# Reshaping an antibody against Cas4

A tyrosine on a strand of the target offers its aromatic ring to an antibody, amid a site that also includes helices and an arginine-bearing loop. The target is the CRISPR-associated exonuclease Cas4 from Desulfurococcales. All structures and outcomes here come from computation, with no affinity ever measured.

Target sequence: MSRKALLSVRDLEEYFFCPKMFYYIHVVGIQREPGMWSEIGRQIQAELSSFVEEKCRVFDREVYVESESLGVRGRVDYVVDCNAGIAPLEIKYSRRVKPWWTYTLTLYALLVEEKYGKPVKHAYLVLPGPRIYDILITDQHRSYVLEAIEKCRKILGGEYVPRAYRSHSCINCDYRKYCTGE

Starting antibody Fv: VH: QVQLVQSGAEVKKPGASVKVSCKASGYTFTDYWMNWVRQATGQGLEWMGGMDPDDDEAGYAQKFQGRVTMTTNTAISTAYMELSSLRSEDTAVYYCVRSLPPGVQPIGGDPYDPWGQGTLVTVSS VL: QSVLTQPPSASGTPGQRVTISCSGSSSDTDSFIVSWYQQLPGTAPKLLIYSNSQRPSGVPDRFSGSKSGTSASLAIGGLQSEDEADYYCAADDIKNPLPWVFGGGTRLTVL

Predicted complex (target, then binder):
């Protein structure tokens, strides 16, 4: 009866990357690939953490956030103010901004709004270099993330099996071997 | 001073191929996606495809699937677009333009992204 | 076949406010994020508006953009003779951002 199995932000990020990958991991049971999710050396981690603390006013670190109504939980790396109000900030251990991280950060923005009772219009990504990016959270970003949560529940409930498409959704897919049988 | 400089005008016969280059300067080439957009004389803009030079992955508009190939040479910060089996309706100005995902901008940066100057490709017999 | 529809022309006199519409052809265009480009004759397009309503530095504040549902609008206040150009809306779909969709363009004449 309880359809409130809590989804994690990591689970949703898999969906944002590829709904079929989410299906493979959570319904079929394929193990996550080590290193696909930006495993890097510890020396870079310390550099990036120092960069965040210099660049933004830090309210808290490793912040647990959840929404009972959305059925989602997560742990955001930082909650900050970088001169645009309260915002989530994530460190990603990749050299490039990935498009689906805008959805990840939007999800954290929704959860941070609920935890702090304040509107969140921006989110931040910090990458090696170091580099920092501002993400403007639009109504379109929010609507997509809310829809994605509902789609994930349908996939888990067996109501929907996402299709594998070999066109635009495959540009940055590190799991192509699972999708194509390679 | 971001700058995209394209190769010069081309005249081709139907059935031939054309390869247009786009050399980038003023930024780290692999930090941005590169897009190709064309414009026939007196007509509107039409997206042809784009690619991420970091992982050499390309996505093409359905209309051009099978005829277009987009590649990069990151050592010289240059993107290429090759269109094969040319027809007279492929006569157009071809532009390159970089991008980031929707809503994303560097802190302290400006999403003012100049386009390449354009490359006229004329297909005639 | 364009998913985004613009009027083919618009006109105004100096000092007027002119608006140019950009209409999505279906409810799927609710998820579009819209930008606007100005193209002067013989030149490449130049960005005027991004993320529905944001203005890059260097673009005068008399240019403004908005989006409501499937419709977007570019407004040009205090019209000047140098604003005579072609104007294109463009969109990314937040659900599938790779395809970049352009409107058919609007030719603005300053009388």
């Amino acid at each position: 009866m309880s359809r409130k199995a809590l989804l994690s932000v990591r689970d949703l990020e898999e969906y944002f990357f590829c709904p079929k990958m989410f299906y493979y991991i959570h319904v079929v049971g394929i193990q996550r690939e080590p290193g696909m999710w930006s495993e890097i050396g510890r020396q870079i981690q310390a550099e990036l953490s120092s960069f965040v603390e210099e660049k933004c006013r830090v309210f808290d670190r490793e912040v647990y956030v959840e929404s009972e109504s959305l059925g989602v939980r997560g742990r955001v790396d930082y909650v900050v103010d970088c001169n645009a109000g309260i915002a989530p900030l994530e460190i990603k251990y990749s050299r490039r901004v990935k498009p689906w991280w805008t959805y990840t950060l939007t999800l954290y923005a929704l959860l941070v709004e609920e935890k702090y009772g304040k509107p969140v219009k921006h989110a931040y990504l910090v990458l090696p270099g170091p580099r920092i990016y501002d993400i403007l959270i639009t109504d379109q970003h929010r609507s997509y993330v809310l829809e994605a949560i509902e789609k994930c529940r349908k996939i888990l409930g067996g109501e929907y099996v996402p299709r594998a498409y070999r066109s635009h959704s495959c540009i940055n897919c590190d799991y192509r071997k699972y999708c194509t049988g390679e | 001073q971001v700058q995209l400089v394209q190769s010069g005008a081309e005249v081709k016969k139907p059935g031939a191929s054309v390869k247009v280059s786009c050399k980038a300067s003023g930024y780290t080439f692999t930090d941005y996606w590169m897009n190709w957009v064309r414009q026939a004389t007196g007509q509107g803009l039409e997206w042809m495809g784009g690619m991420d030079p970091d992982d050499d992955e390309a996505g093409y508009a359905q209309k051009f699937q099978g005829r277009v190939t987009m590649t990069t040479n990151t050592a010289i910060s240059t993107a290429y677009m090759e269109l094969s089996s040319l027809r007279s309706e492929d006569t157009a100005v071809y532009y390159c333009v970089r991008s980031l995902p929707p809503g994303v901008q560097p802190i302290g940066g400006d999403p003012y992204d100049p386009w390449g100057q354009g490359t006229l490709v004329t297909v005639s017999s | 076949q364009s998913v985004l529809t613009q009027p083919p022309s618009a006109s105004g006199t100096p000092g007027q406010r002119v608006t140019i519409s950009c209409s999505g052809s279906s409810s799927d265009t609710d998820s579009f994020i819209v930008s606007w480009y100005q193209q002067l004759p013989g030149t490449a397009p130049k960005l005027l508006i991004y993320s529905n309503s944001q203005r890059p530095s260097g673009v005068p504040d008399r240019f403004s953009g908005s989006k409501s549902g499937t419709s977007a609008s570019l407004a040009i206040g205090g019209l000047q003779s140098e604003d005579e150009a072609d104007y294109y809306c463009a969109a990314d779909d937040i659900k599938n951002p790779l395809p970049w969709v352009f409107g058919g363009g609007t030719r603005l004449t300053v009388l």

HC and LC mark the antibody's heavy and light chains, each numbered sequentially, and residues without either mark belong to the target. Each trial makes replacements in the incumbent, the best design so far, and is judged against it.

## 1. What follows from HC glutamate 57 to threonine, glycine 103 to isoleucine and proline 106 to tryptophan?

HC Glu57 grazes Ile171, HC Gly103 forms a backbone hydrogen bond with Leu136, and HC Pro106 brushes Ile132 and Tyr133. The modelled interaction gets much weaker, and the antibody cannot be placed reliably. Added bulk may crowd the HC CDR3 loop against the target's strand, but no single replacement can be blamed.

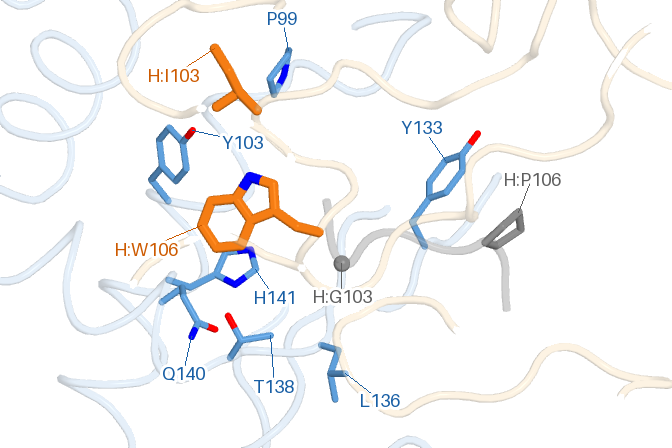
HC glycine 103 to isoleucine and proline 106 to tryptophan are overlaid on the earlier pose near Tyr133 and Leu136, with old side chains gray, new ones orange and target residues blue. These views use one predicted model apiece and draw its polar contacts as dashes; the text follows the consensus of the predictions, so the two can differ.

## 2. How does HC valine 104 to asparagine fare?

This CDR3 valine packs against Tyr133. The predicted effect is strongly negative, leaving no trustworthy pose. A polar amide is probably a poor substitute for a branched hydrocarbon beside the ring.

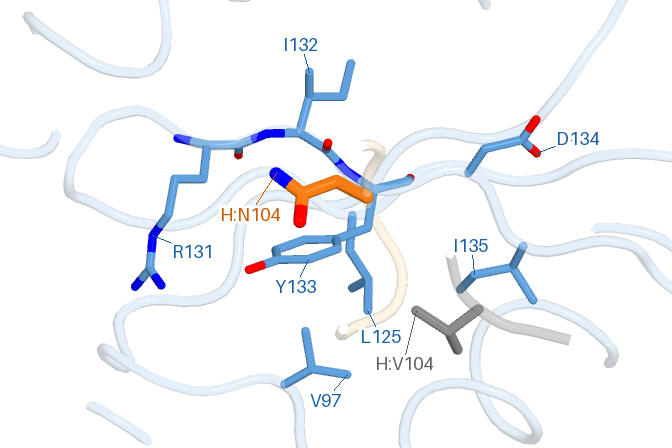
HC valine 104 to asparagine is overlaid on the earlier pose near Tyr133 and Ile135.

## 3. What about HC glycine 59 to phenylalanine, with LC aspartate 30 to valine and serine 31 to threonine?

HC Gly59 has no stable contact, and the two LC CDR1 residues only skim Gln140. The modelled interaction gets weaker. The new side chains engage no more than the old ones. LC Phe32 gains a backbone hydrogen bond to Gln140, while HC Pro102 loses one to His141. That exchange may be costly, though its cause is unclear.

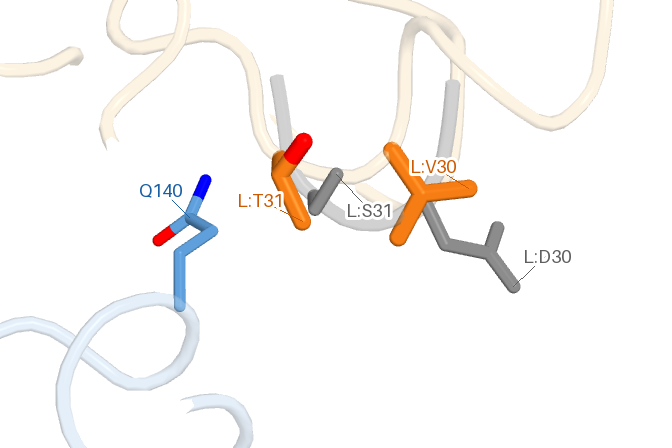
LC aspartate 30 to valine and serine 31 to threonine are shown with Gln140.

## 4. What does HC valine 104 to serine do?

The valine resting on Tyr133 gives way to a smaller, polar residue. The modelled interaction becomes far weaker, with no dependable placement. Like asparagine, serine offers little nonpolar surface and has less preference than valine for an extended backbone, and either could matter.

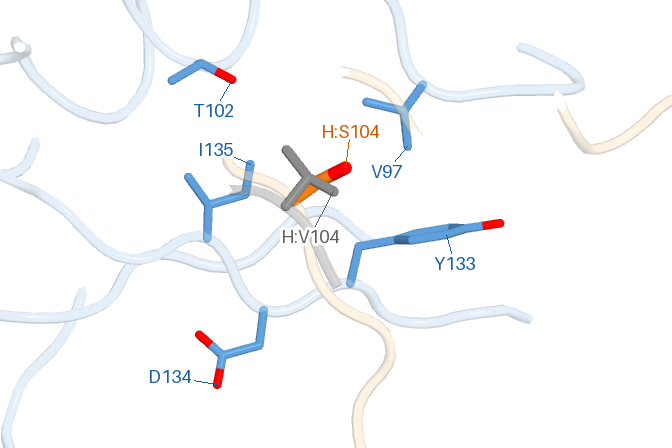
HC valine 104 to serine is shown with Val97, Tyr133 and Ile135.

## 5. What comes of HC aspartate 54 to glutamine, valine 104 to asparagine and glutamine 105 to histidine?

HC Asp54 makes salt bridges with Arg95 and Arg96, HC Val104 contacts Tyr133, and HC Gln105 pairs its backbone with Asp134. The predicted effect is heavily negative, and the pose is uncertain. Asparagine at HC 104 already does this alone, so the trial says little about its companions.

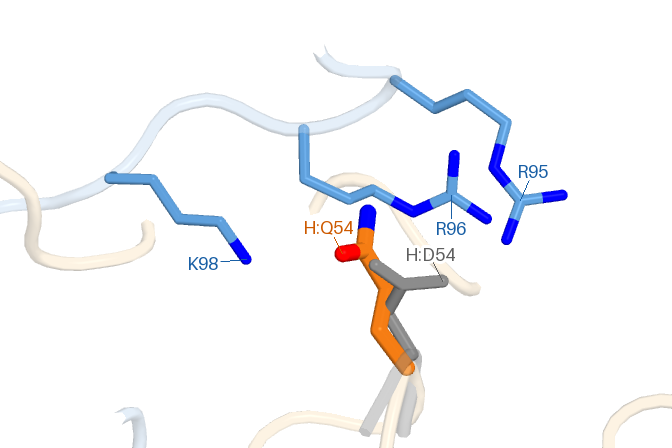
HC aspartate 54 to glutamine is overlaid on the earlier pose beside Arg95 and Arg96.

## 6. Where does HC valine 104 to proline lead?

The valine on Tyr133 sits between two residues that hydrogen-bond to the target's backbone. Again the modelled interaction gets much weaker, and no convincing pose emerges. Proline is nonpolar, but its ring restricts the backbone. Together, the three substitutes suggest a need for both nonpolar packing and a strand-friendly shape.

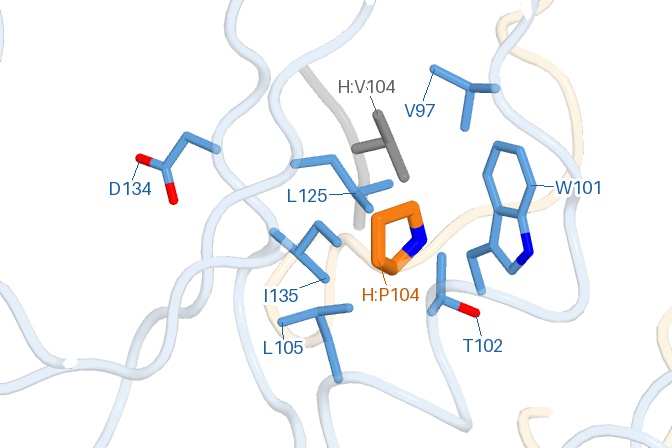
HC valine 104 to proline is overlaid on the earlier pose near Val97, Asp134 and Ile135.

## 7. What happens with HC aspartate 31 to asparagine and proline 102 to arginine, plus LC isoleucine 94 to phenylalanine?

HC Asp31 pairs with Arg96 and Arg131, and the HC Pro102 backbone bonds to His141. LC Ile94 lies against Tyr103, Gln140 and His141, with a backbone hydrogen bond to Tyr103. The predicted effect is sharply negative, without a credible pose. Lost negative charge, a looser loop or an oversized ring could each contribute.

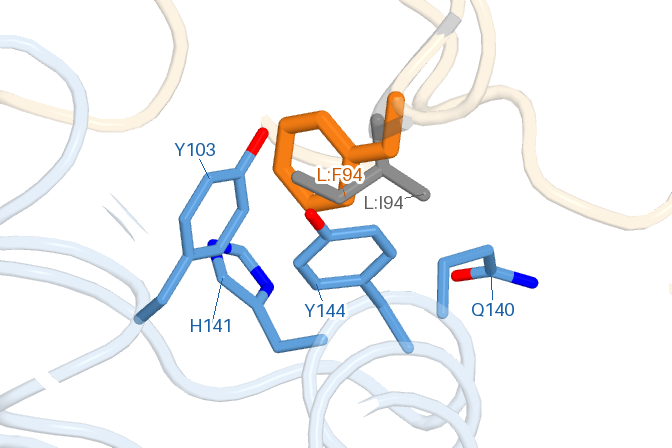
LC isoleucine 94 to phenylalanine is shown among Tyr103, Gln140, His141 and Tyr144.

## 8. What is the effect of LC lysine 95 to arginine?

This CDR3 lysine lies along Tyr144 and forms a salt bridge with Glu147. The modelled interaction is essentially unchanged, and the incumbent stays. Arginine keeps both contacts, presumably because it too carries a positive charge on a long stem.

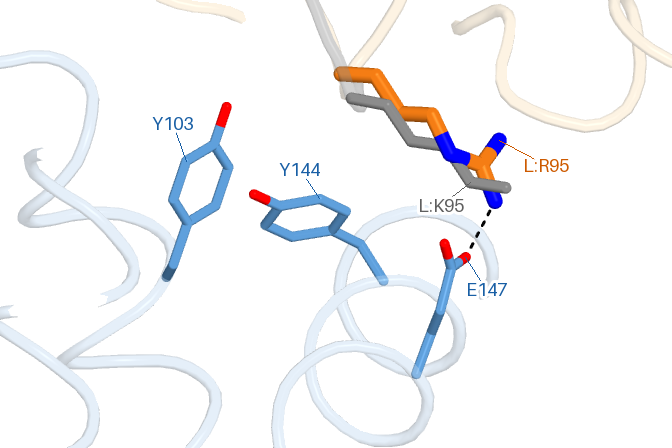
LC lysine 95 to arginine is shown with Tyr103, Tyr144 and Glu147.

## 9. How does HC glutamine 105 to lysine turn out?

The glutamine meets Asp134 through a backbone hydrogen bond. The modelled interaction gets stronger, and this design becomes the incumbent. Lysine keeps that bond while adding packing and a salt bridge with Asp134, so complementary charge is the likely reason. Elsewhere, HC Asp31 gains a hydrogen bond to Tyr133, and HC Asp54 loses its salt bridge with Arg96.

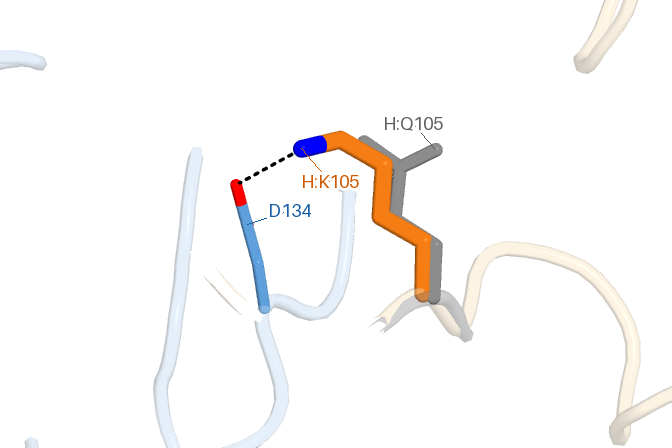
HC glutamine 105 to lysine is shown beside Asp134.

## 10. What results from HC aspartate 31 to glutamate and proline 106 to glutamate, with LC isoleucine 94 to valine?

HC Asp31 now engages Arg131 and Tyr133, HC Pro106 only grazes the strand, and LC Ile94 contacts Tyr103, Gln140 and His141. The predicted effect is positive, and all three replacements carry forward.

HC Glu31 keeps the Arg131 salt bridge but loses the Tyr133 hydrogen bond. HC Glu106 packs against Tyr133, and LC Val94 adds Tyr144 to its contacts. HC Ile107 also reaches Asp134, and LC Ile33 reaches Thr138. Broader packing may outweigh the loss of HC Lys105's salt bridge and packing, and of HC Asp54's packing on Arg96, but the credit cannot be divided.

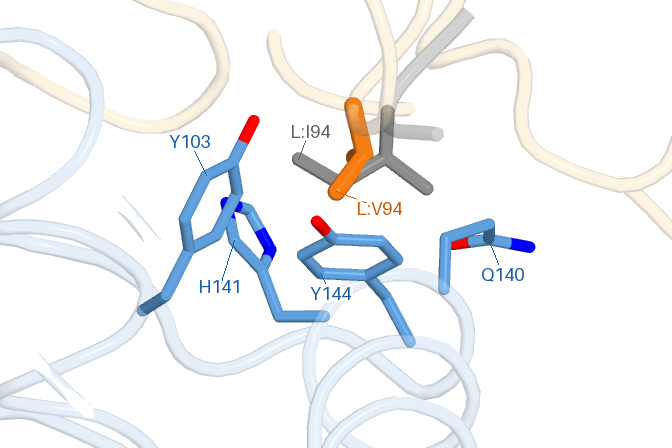
LC isoleucine 94 to valine is shown among Tyr103, Gln140, His141 and Tyr144.

## 11. What does HC proline 101 to alanine bring?

This CDR3 proline nestles against Val97 and Pro99. The predicted effect is negative. Alanine retains only Pro99, suggesting that the ring supplies useful surface and perhaps stiffness. HC Glu31 gains a hydrogen bond to Tyr133, but HC Asp55 loses its Arg96 salt bridge and HC Ile107 its packing on Asp134.

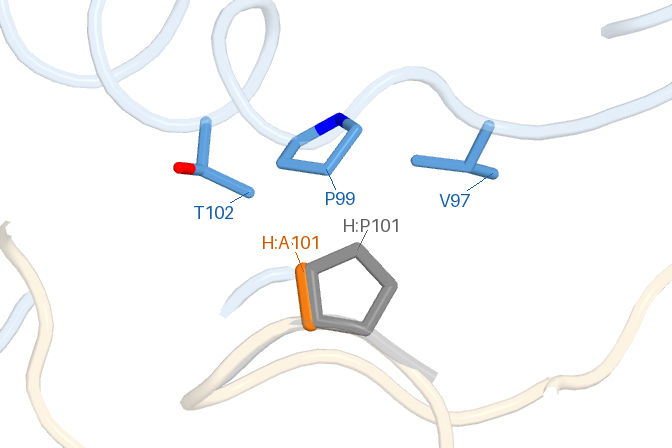
HC proline 101 to alanine is shown with Val97, Pro99 and Thr102.

## 12. What about HC glutamate 106 to glycine and isoleucine 107 to valine, with LC valine 94 to isoleucine?

HC Glu106 rests on Tyr133. HC Ile107 contacts Tyr124, Ile132 and Asp134 and pairs its backbone with Ile132, while LC Val94 meets Tyr103, Gln140, His141 and Tyr144. The modelled interaction gets far weaker.

HC Gly106 hardly reaches the strand, HC Val107 has no lasting contact, and LC Ile94 misses Gln140. The HC Pro102 bond to His141 and LC Pro97's packing on Pro99 also disappear. Earlier incumbents tolerate LC Ile94, so the two HC replacements are the likelier cause.

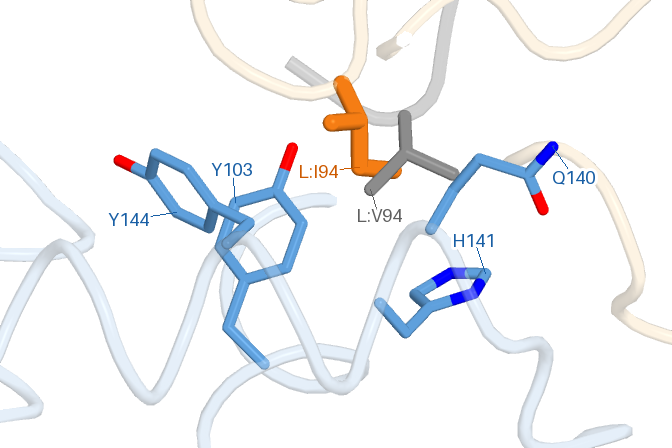
LC valine 94 to isoleucine is shown among Tyr103, Gln140, His141 and Tyr144.

## 13. How does HC aspartate 54 to glutamate compare?

By now this CDR2 aspartate makes only glancing contact with Arg95 and Arg96. The predicted effect is neutral, so the incumbent remains. The longer glutamate packs against Arg96 without forming a salt bridge, which apparently adds little.

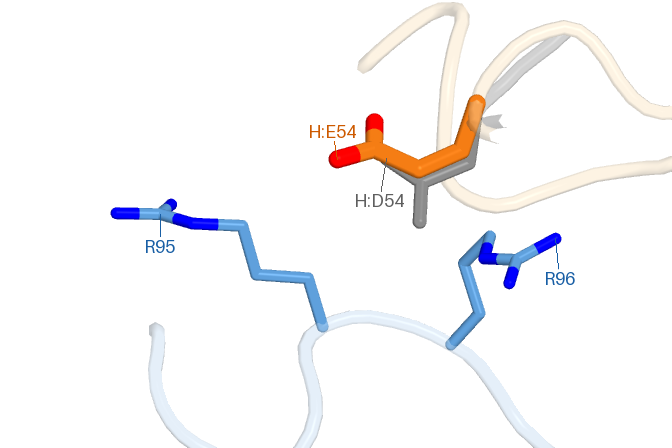
HC aspartate 54 to glutamate is shown beside Arg95 and Arg96.

## 14. What follows from LC valine 94 to threonine?

The valine packs among Tyr103, Gln140, His141 and Tyr144. The modelled interaction weakens greatly. Threonine keeps the backbone hydrogen bond to Tyr103 but loses all that packing. The two side chains are nearly the same shape, so the likely problem is a hydroxyl where this largely aromatic patch suits a methyl.

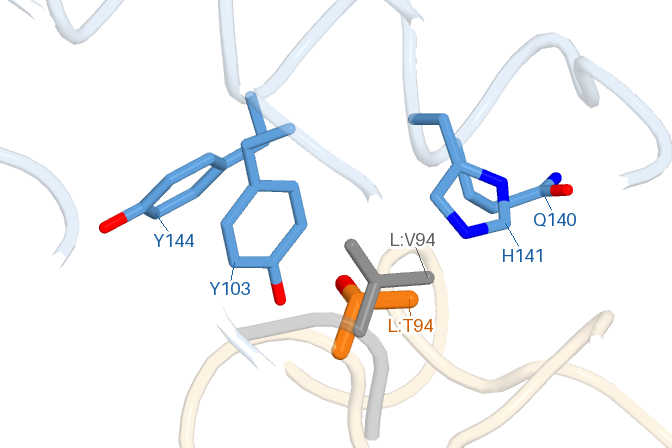
LC valine 94 to threonine is shown among Tyr103, Gln140, His141 and Tyr144.

## 15. What happens with HC aspartate 56 to glycine and glutamate 57 to asparagine, plus LC lysine 95 to arginine?

HC Asp56 has no regular partner, HC Glu57 lies against His168, and LC Lys95 engages Tyr144 and Glu147. The modelled interaction stays about level, and the incumbent is kept. HC Gly56 remains out of contact, while HC Asn57 and LC Arg95 preserve their predecessors' contacts, suggesting that neither HC charge is essential.

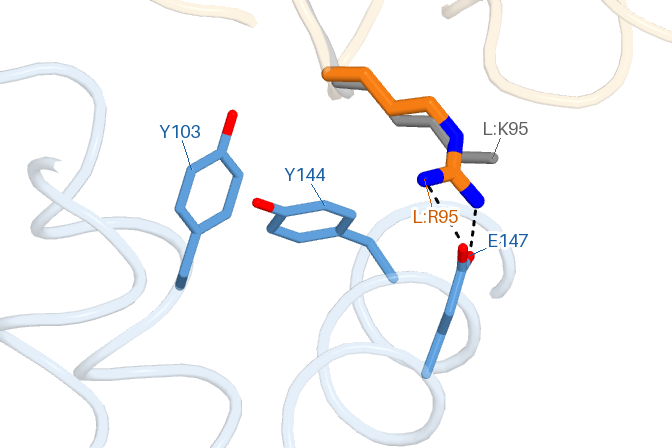
LC lysine 95 to arginine is shown with Tyr103, Tyr144 and Glu147.

## What does this target want from a binder?

The best design comes from trial 10, carrying HC Glu31, HC Lys105, HC Glu106 and LC Val94. Its modelled interaction is far stronger than the starting antibody's, and its pose is predicted with confidence.

Final antibody Fv: VH: QVQLVQSGAEVKKPGASVKVSCKASGYTFTEYWMNWVRQATGQGLEWMGGMDPDDDEAGYAQKFQGRVTMTTNTAISTAYMELSSLRSEDTAVYYCVRSLPPGVKEIGGDPYDPWGQGTLVTVSS VL: QSVLTQPPSASGTPGQRVTISCSGSSSDTDSFIVSWYQQLPGTAPKLLIYSNSQRPSGVPDRFSGSKSGTSASLAIGGLQSEDEADYYCAADDVKNPLPWVFGGGTRLTVL

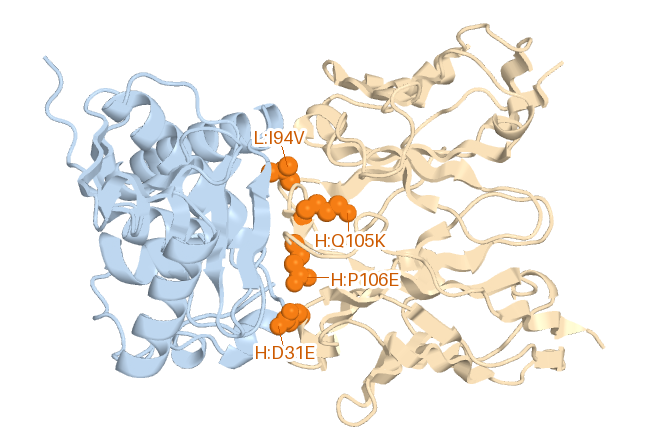
The final complex shows the target in pale blue and the antibody in pale orange, with side chains that differ from the start as orange spheres.

The predictions favor an HC CDR3 that runs along the target's strand, with HC Gly103, Lys105 and Ile107 bonding backbone to backbone with Leu136, Asp134 and Ile132. They favor valine at HC 104 against Tyr133 and proline at HC 101 against Val97 and Pro99. Lysine at HC 105 beats glutamine, although its salt bridge does not persist. Packing from HC 106 and 107 looks worth keeping, on evidence from combined replacements.

Around this core, the favored design has a branched, nonpolar LC 94 beside Tyr103 and His141, and a long, positive LC 95 facing Tyr144 and Glu147. Acidic HC 31 meets Arg131, and acidic HC 52 and 55 meet Arg96.

The predictions argue against polar residues or proline at HC 104, alanine at HC 101 and threonine at LC 94. More tentatively, they discourage adding bulk at HC 103 and 106 together, or trimming HC 106 and 107 together.